# Reading the interface between a minibinder and a bacterial HPt domain

The target is a bacterial HPt domain-containing protein, and the sequence shown may be just one domain of it.

Target sequence: MSQEKIIVTIDKDLEDLIPGFLSNRNKEIALLQRAHAAGDFPTMQSIGHSLKGVGGGYGFDRMSELGAEIETAAKCRMIDHLKELIESYSDYLARVEIRYA

Starting binder, 74 residues: SLFRKFQKLLFKIQKLGKKGDKKIVEEQLKEVILQIKEVGLDEEDVEELKSEIYEIAEELGIDDEDLKEKIDKL

The two are predicted to dock like this:
């Protein structure tokens, strides 16, 4: 299935670190999905907090925004909204195309 | 070299941390630690990066026990 790509421009100095970074983020999607199915809000809150931080540090602004939304929604136990946010994050990662500058 | 790229990333994190939320810096440092372990640098390079991470945490007043444990296991 072809999807419209989301272009993310990243500092060239980070180029060699990005594949591992993204691999780690993809592993977290399964964790988020399991935590959501179990109603494990503390786990979703923790992962959201982590995404907020690491997204900003590596230059993935939309990732950081989604992390903050997940963290807040988990604090408020907004189970249906969390499902939407997790799907949005999964879609984001599937669509990201990295440009180095 | 990957060692120098990690040093540049740590410097960026340190500068941003002086302006910002220390709890965010904690998560950034944890990710750097994870990546260092995944790459498999020489022991000398790992020890140097470990020292630099300790210095950043101390400078910024970060006292998160989970972070300290992760640094120690590096």
């Amino acid at each position: 299935m072809s999807q419209e790509k989301i272009i993310v421009t990243i500092d060239k100095d980070l180029e060699d670190l990005i594949p591992g970074f993204l691999s780690n983020r993809n592993k977290e999607i399964a964790l988020l999905q399991r935590a959501h199915a179990a109603g494990d809000f503390p786990t979703m809150q923790s992962i959201g907090h982590s995404l907020k931080g690491v997204g900003g540090g590596y230059g993935f602004d939309r990732m950081s925004e989604l992390g903050a939304e997940i963290e807040t929604a988990a604090k408020c136990r907004m189970i249906d909204h969390l499902k939407e946010l997790i799907e949005s994050y999964s879609d984001y990662l599937a669509r990201v195309e990295i440009r180095y500058a | 070299s990957l060692f120098r790229k990690f040093q540049k990333l740590l410097f960026k994190i340190q500068k941003l941390g002086k302006k910002g939320d220390k709890k965010i810096v904690e998560e950034q440092l944890k990710e750097v630690i994870l990546q260092i372990k995944e790459v498999g640098l020489d022991e000398e390079d790992v020890e140097e990066l470990k020292s630099e991470i300790y210095e950043i945490a101390e400078e910024l007043g970060i006292d998160d026990e989970d972070l300290k444990e992760k640094i120690d296991k590096l």

The binder meets the target with two helices. Helix 1 lies along target Asp13, Leu14, Asp16 and Leu17. Helix 2 runs from target His49 and Ser50, past Gly53, Val54, Gly57 and Tyr58, to Phe21, Asn24 and Arg25.

Every structure here is predicted, and every verdict on binding is computed from those structures, not measured. Each variant is built on the current lead, initially the starting design, and compared with it. Substitutions always refer to the binder.

## Helix 2 and its neighbours

What happens when Glu31→Lys and Glu38→Gln are made together on helix 2?

The pair is predicted to be strongly deleterious. In the lead, binder Glu31 rests against target Phe21, Val54 and Tyr58, hydrogen-bonds to Asn24 and forms a salt bridge with Arg25. Binder Glu38 also hydrogen-bonds to target Asn24. The variant cannot be placed reliably. Repulsion between the new lysine and target Arg25 is a plausible cause, though neither substitution is isolated.

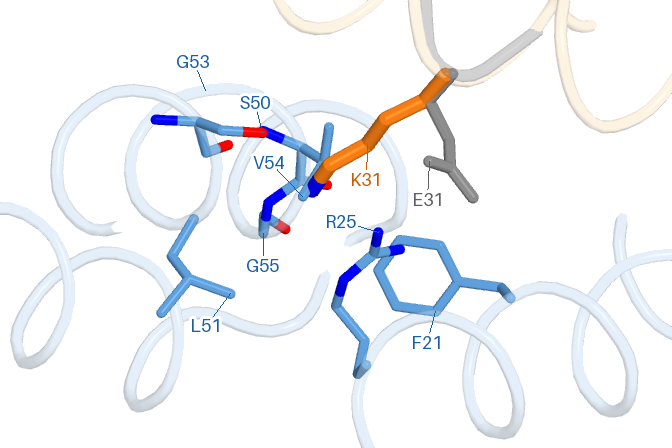
Glu31→Lys overlaid on the earlier pose near target Phe21, Arg25 and Val54, with the old side chain gray, the new one orange and target residues blue. Each close-up shows one of several predicted models, with close polar atoms joined by dashes; the discussion ignores those that don't recur across predictions.

How do Glu31→Tyr and Glu38→Asp fare at the same positions?

They are expected to hurt, and the binder's placement is again uncertain. Tyrosine could suit the nearby aromatic rings but cannot form a salt bridge with target Arg25. Aspartate keeps the charge at position 38 on a shorter arm, which may not reach target Asn24.

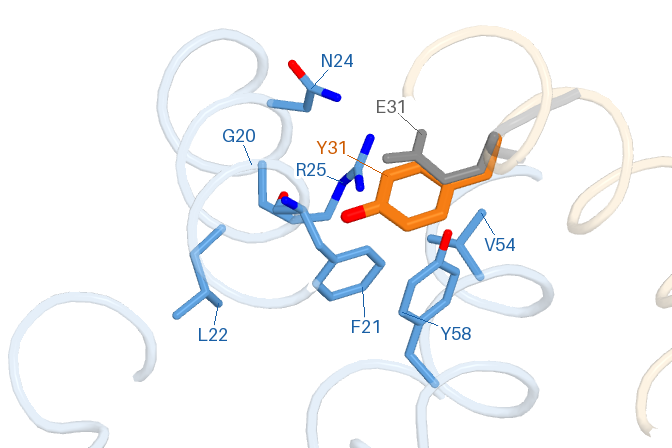
Glu31→Tyr overlaid on the earlier pose near target Phe21, Asn24, Arg25 and Tyr58.

What do Lys8→His on helix 1 and Glu27→Arg and Gln28→Arg on helix 2 do?

Together they are predicted to weaken binding greatly. In the lead, binder Lys8 forms a salt bridge with target Asp13, and binder Glu27 lies against target His49 and Ser50. Binder Gln28 hydrogen-bonds to the backbone of target Gly53 and touches Gly57. No dependable pose emerges for the variant. Histidine is a poor charge partner for aspartate, and the arginines may crowd the glycine-rich patch.

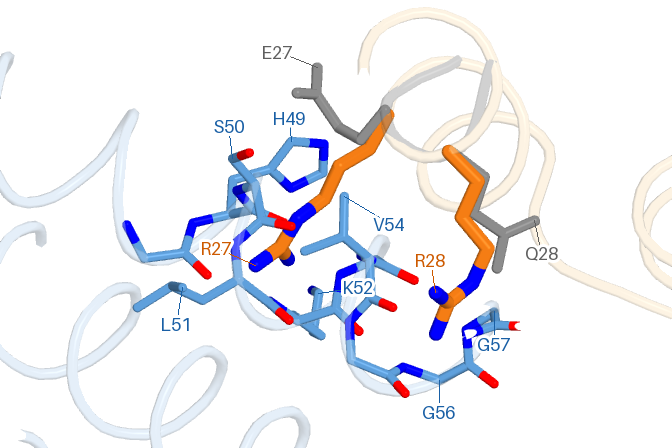
Glu27→Arg and Gln28→Arg overlaid on the earlier pose near target His49, Ser50, Gly53 and Gly57.

What follows from combining Leu2→Met, Phe6→Tyr and Glu31→Ala?

This variant is less likely to bind, by the model. It adopts a different pose, in which binder positions 2 and 6 lose their hold on target Asp16 and Leu17, respectively. Binder Ala31 only grazes target Leu17. Removing the glutamate's polar links may free the binder to move, but the helix 1 substitutions could also contribute.

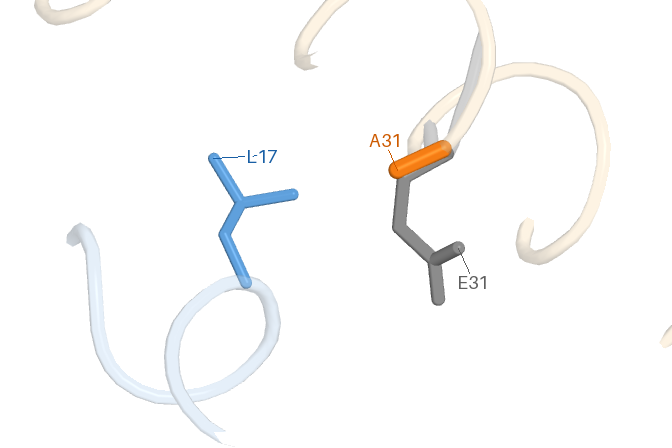
Glu31→Ala near target Leu17, with the old binder overlaid on the new pose.

## Along the edges of the interface

How does the design respond to Lys8→Ala with Lys23→Arg?

The combination is predicted to be harmful. Binder Ala8 gives up the packing and salt bridge that lysine made with target Asp13. Binder Arg23 brushes target His49 just as its predecessor did, so the missing charge pair is the likelier explanation.

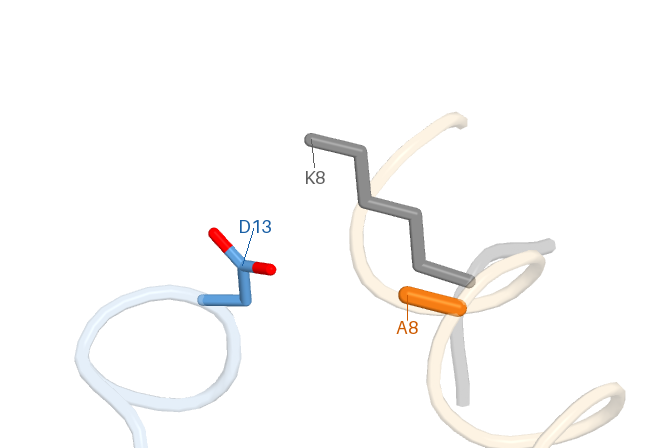
Lys8→Ala beside target Asp13.

What is the effect of Phe6→Trp, Lys23→Asn and Ile24→Leu?

The set is expected to hurt. Binder Trp6 still meets target Leu17, and binder Leu24 still meets target Lys52 and Gly53, while position 23 loses its faint touch on target His49. Farther away, binder Glu31 and Gln35 stop packing against target Tyr58. Helix 2 may be seated a little differently, though no single substitution can be blamed.

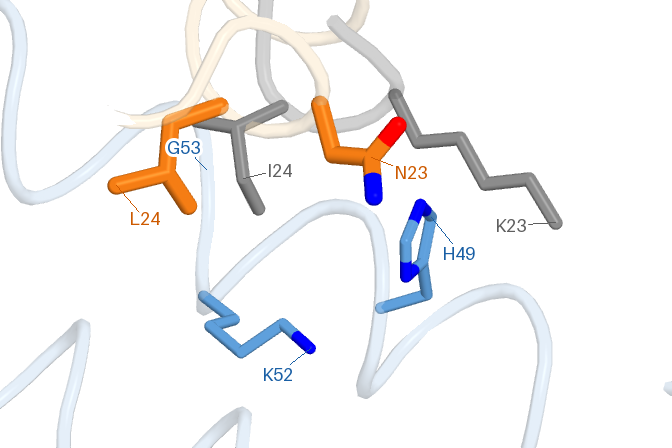
Ile24→Leu and Lys23→Asn near target His49, Lys52 and Gly53.

What comes of Gln35→Ile and Glu38→Pro, late in helix 2?

They are predicted to be highly deleterious, and the model finds no trustworthy pose. In the lead, binder Gln35 lies against target Phe21 and Tyr58 and hydrogen-bonds to both Tyr58 and the backbone of Leu17. An isoleucine side chain cannot make those bonds. Proline forfeits the link to target Asn24 and may also distort the helix.

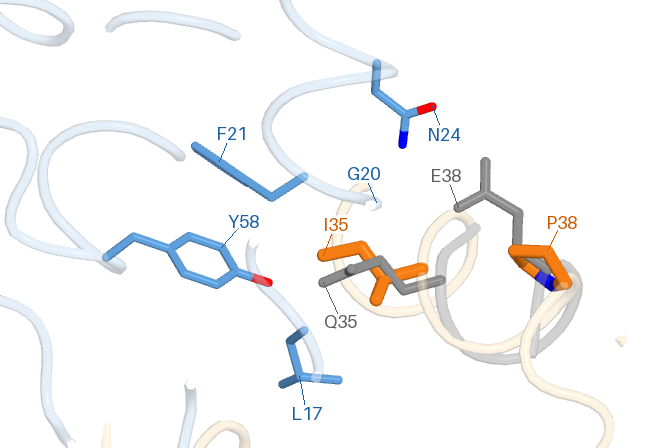
Gln35→Ile and Glu38→Pro near target Leu17, Phe21, Asn24 and Tyr58.

How do Lys23→Leu and Glu38→Arg, at opposite ends of helix 2, compare with the lead?

Binding is predicted to weaken, with the pose left in doubt. Binder Lys23 had only marginal contact with target His49, whereas binder Glu38 bonded to target Asn24. Arginine brings extra length and a positive charge toward a helix bearing target Arg25 and Lys27, which may be unfavorable.

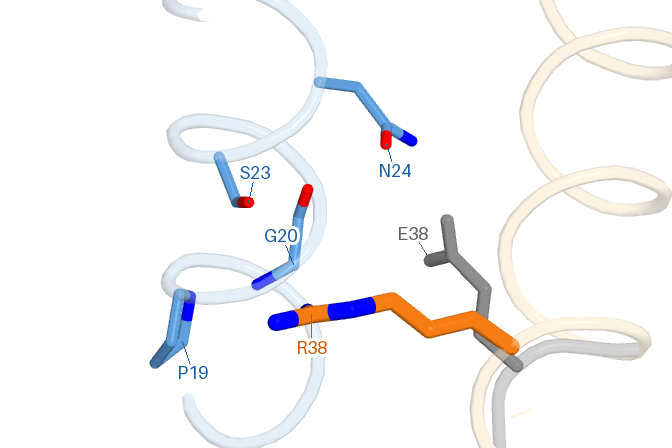
Glu38→Arg near target Gly20, Ser23 and Asn24.

What does the model make of Phe6→Met with Glu27→Asp?

It finds the variant much less likely to bind and cannot settle on a placement. Methionine replaces the rigid ring against target Leu17 with a flexible chain, and aspartate shortens the reach toward target His49 and Ser50. Either could loosen the fit, but the contacts do not explain so large an effect.

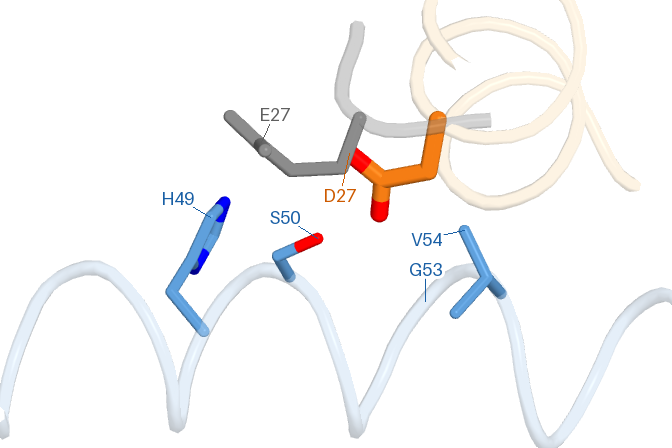
Glu27→Asp near target His49, Ser50 and Gly53.

## Around the glycine-rich patch and helix 1

What happens with Ile24→Met and Val32→Ala on helix 2?

The pair is predicted to be beneficial, and this variant becomes the current lead. Binder Met24 rests on target Gly53, where isoleucine touched both Lys52 and Gly53. Binder Ala32 drops valine's slight contact with target Tyr58. Binder Glu31 and Gln35 also stop packing on that ring, and binder Leu2 leaves target Asp16. These losses do not explain the gain, although unbranched side chains may suit the helix better.

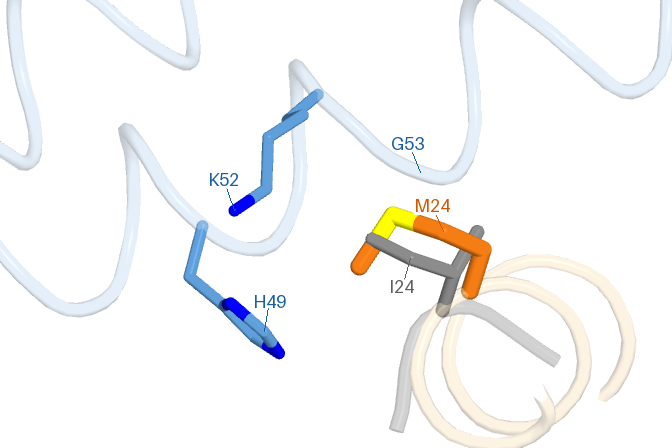
Ile24→Met near target His49, Lys52 and Gly53.

On this lead, what do Phe6→Leu and Gln28→Glu do?

They are expected to hurt badly. Binder Leu6 keeps the contact with target Leu17. Binder Glu28 lies against target Gly53, Val54 and Gly56, and trades glutamine's backbone hydrogen bond at Gly53 for bonds at Gly56 and Gly57. Helix 1 shifts some contacts too. The interface looks richer, but the cost of burying a charge, or of losing the phenylalanine ring, may outweigh that.

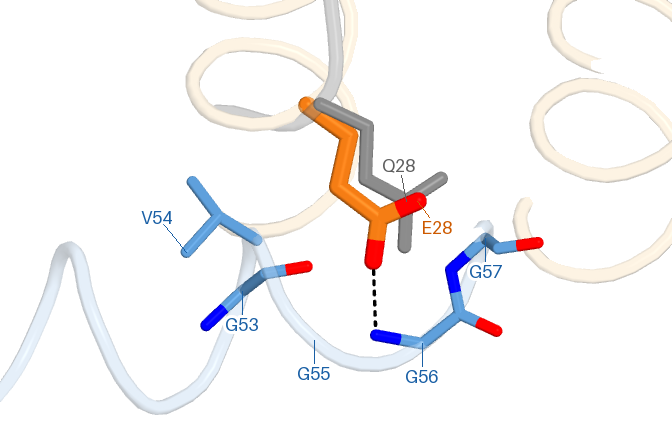
Gln28→Glu beside target Gly53 through Gly57.

What about Ala57→Val and Leu60→Val on helix 3?

These substitutions are predicted to be deleterious. Neither binder position has lasting contact with the target before or after, so the interface offers no explanation. Valine is branched close to the backbone and relatively poor in helices, so it may unsettle the supporting fold.

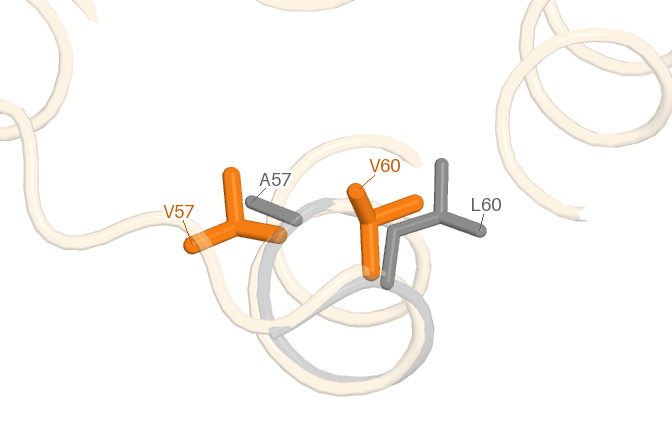
Ala57→Val and Leu60→Val, with no target residue close enough to be drawn.

How does pairing Leu34→Ala with Glu38→Phe turn out?

It is predicted to be very harmful, and no reliable complex results. In the lead, binder Leu34 skims target Asn24 and binder Glu38 hydrogen-bonds to it. Alanine offers less cover, and phenylalanine presents a large nonpolar ring to that polar amide, probably a poor match.

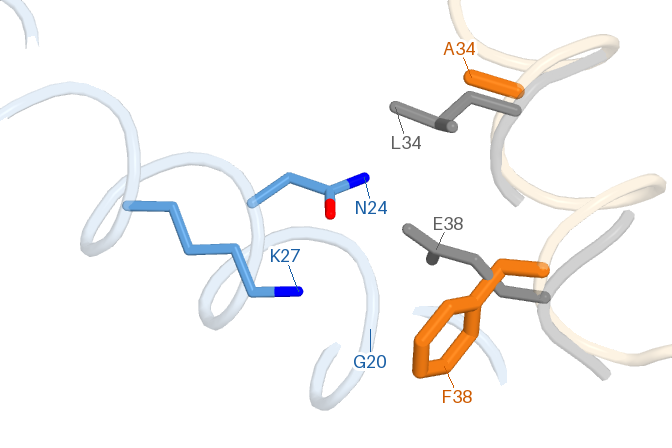
Glu38→Phe and Leu34→Ala near target Gly20, Asn24 and Lys27.

What does Lys5→Ala do by itself on helix 1?

It is predicted to strengthen binding and is carried forward. In the preceding lead, binder Lys5 hydrogen-bonds to the backbone of target Asp13 and lies against Asp16 and Leu17. Alanine keeps only the Leu17 contact. Meanwhile, binder Leu2 regains target Asp16, binder Lys8 replaces Leu9 against target Leu14, and binder Gln28 packs against target Gly53. A small, helix-favoring residue may let the surfaces settle together more comfortably.

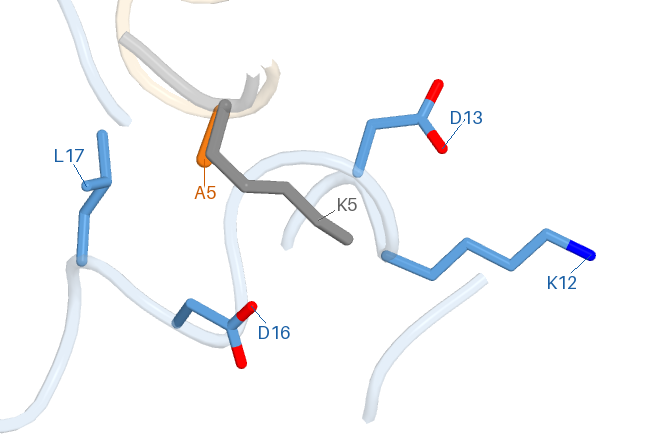
Lys5→Ala near target Asp13, Asp16 and Leu17.

What is the result of Glu27→Gln with Gln28→Val?

The pair is expected to help, and both substitutions join the current lead. Binder Gln27 keeps target His49 and Ser50 and adds Gly53. Binder Val28 gives up the backbone hydrogen bond and only lightly touches target Gly53, Val54, Gly57 and Tyr58. Elsewhere, binder Glu31 recovers target Tyr58, binder Leu9 takes target Leu14 back from Lys8, and the backbone of binder Ser1 bonds to target Asp16. Uncharged residues may fit this patch better, though the credit cannot be divided.

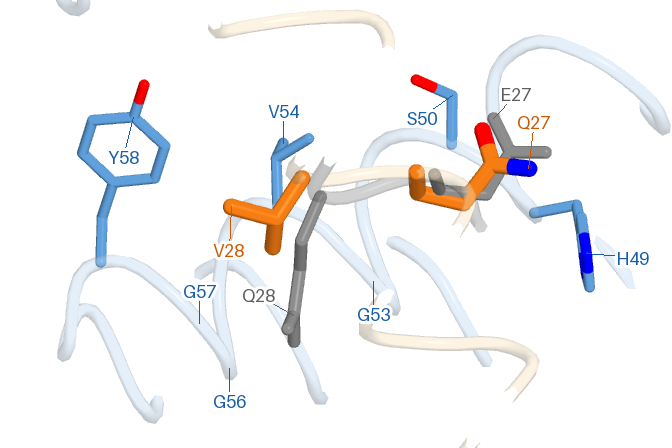
Glu27→Gln and Gln28→Val near target His49, Ser50, Gly53 and Gly57.

## Polar contacts across both helices

How do Lys8→Gln, Lys12→Arg and Glu31→Leu affect the design?

Binding is predicted to weaken sharply. Binder Gln8 still touches target Asp13, but binder Arg12 exchanges lysine's salt bridge with target Asp11 for a backbone hydrogen bond at Gly57. Binder Leu31 keeps target Phe21 and Val54 while losing Tyr58, Asn24 and Arg25. Binder Gln27 also slips off target Ser50 and Gly53. Nonpolar packing appears unable to make up for the lost charge pairs.

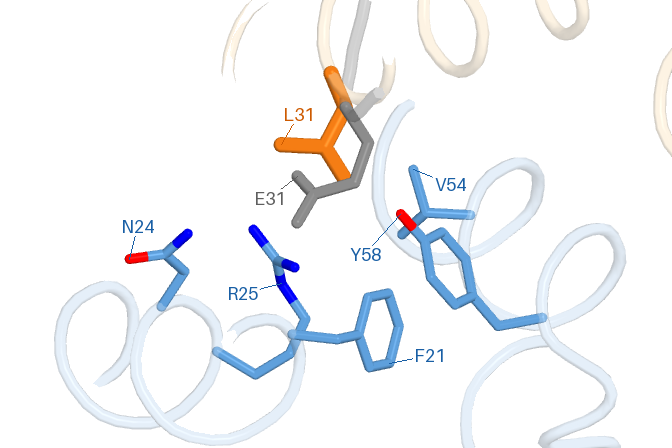
Glu31→Leu near target Phe21, Asn24, Arg25, Val54 and Tyr58.

What do Leu16→Arg, Lys23→Asp and Glu38→Gln do together?

They are predicted to be helpful, and the variant takes over as the current lead. Binder Arg16 reaches the backbone of target Gly56 with a hydrogen bond, where leucine had no stable contact. Binder Asp23 now grazes target His49, and binder Gln38 preserves the bond to target Asn24. The added bond may account for the gain. Glutamine's acceptance here also points to Glu31→Lys as the likelier problem in the first variant.

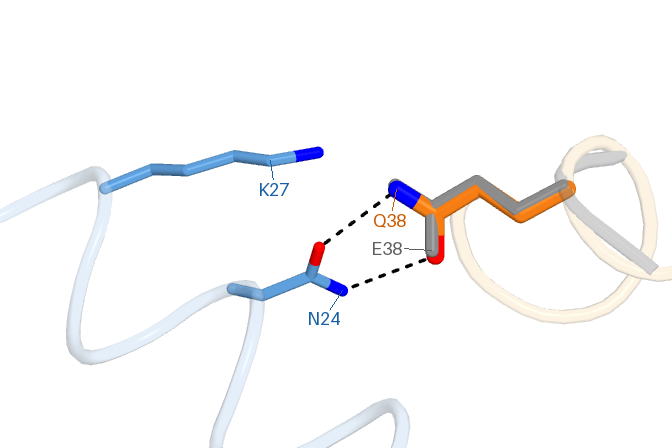
Glu38→Gln near target Asn24 and Lys27.

What happens on making Arg16→Tyr, Gln35→Ile and Gln38→Leu?

The binder becomes far less likely to bind, by the model, and its pose is unresolved. The replaced side chains hydrogen-bonded to the target: position 16 to Gly56, position 35 to Leu17 and Tyr58, and position 38 to Asn24. Isoleucine and leucine cannot do so, and tyrosine has a different reach. Losing these bonds together probably removes much of what orients the binder.

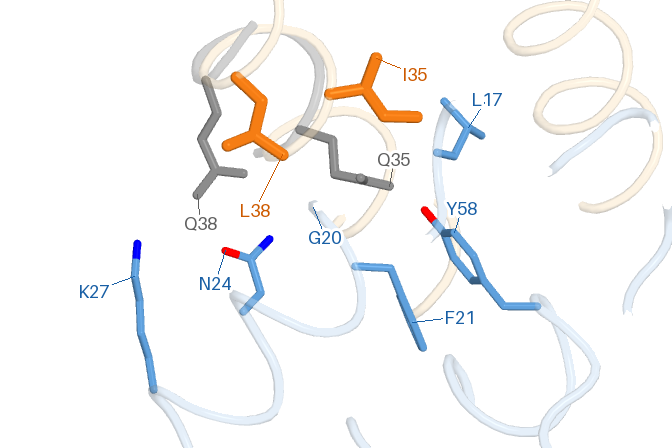
Gln35→Ile and Gln38→Leu overlaid on the earlier pose near target Leu17, Phe21, Asn24 and Tyr58.

How do Glu31→Tyr and Gln35→Trp fare in the middle of the interface?

They are predicted to be severely deleterious. Binder Tyr31 meets target Phe21 and Tyr58, and binder Trp35 spreads over target Leu14, Leu17, Phe21 and Tyr58. However, the original hydrogen bonds and the salt bridge to target Arg25 vanish. The pose shifts, moving the start of helix 1 from target Asp16 and Leu17 toward Asp13 and Leu14. The large rings seem to displace the binder without replacing its polar anchors.

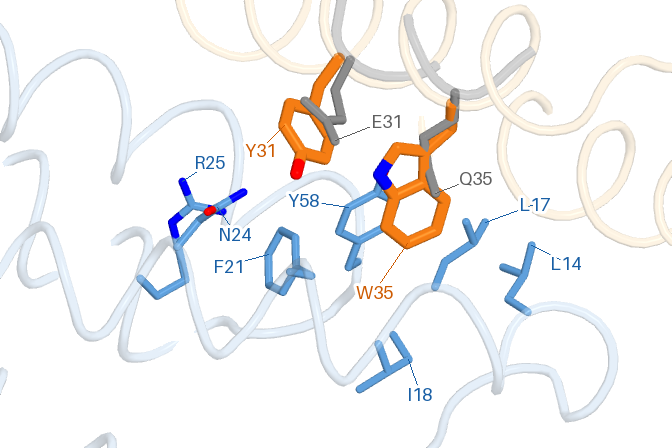
Glu31→Tyr and Gln35→Trp near target Leu17, Phe21, Arg25 and Tyr58, with the old binder overlaid on the new pose.

## The complete interface

The best design overall carries Lys5→Ala, Leu16→Arg, Lys23→Asp, Ile24→Met, Glu27→Gln, Gln28→Val, Val32→Ala and Glu38→Gln. It is far more likely to bind than the start, by the model, and its interface is predicted with confidence.

Final binder sequence: SLFRAFQKLLFKIQKRGKKGDKDMVEQVLKEAILQIKQVGLDEEDVEELKSEIYEIAEELGIDDEDLKEKIDKL

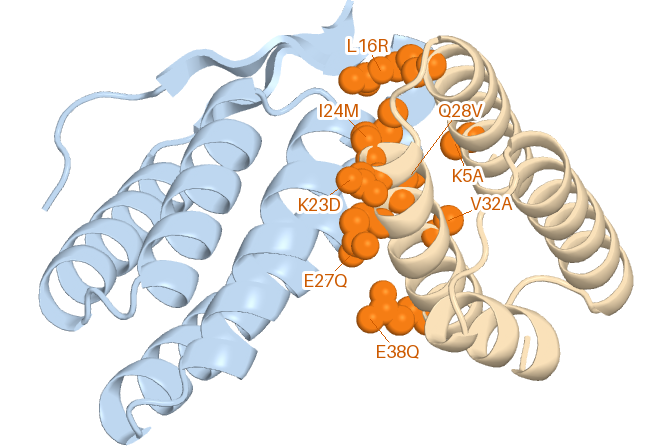
The whole final complex, with the target pale blue, the binder pale orange and side chains that differ from the start shown as orange spheres.

The predictions favor polar side chains that also pack at the center of helix 2. Binder Glu31 lies on target Phe21, Val54 and Tyr58 while bonding to Asn24 and Arg25. Binder Gln35 links target Tyr58 and the Leu17 backbone. Every variant replacing either is predicted to be harmful, although each includes other substitutions. At binder position 38, glutamate or glutamine serves target Asn24.

On helix 1, the predictions favor a small Ala5, the only substitution tested alone, with nonpolar Phe6 and Leu9 against target Leu17. Binder Lys8 and Lys12 supply positive partners for target Asp13 and Asp11. Around the target's glycine-rich patch, the favored binder has uncharged Met24, Gln27 and Val28, with Arg16 reaching the backbone of target Gly56.

The predictions argue against a positive charge facing target Arg25, charged residues at binder position 28, nonpolar or bulky replacements at 31, 35 and 38, and the paired valines in helix 3. They favor keeping the polar anchors aligned over simply adding contacts.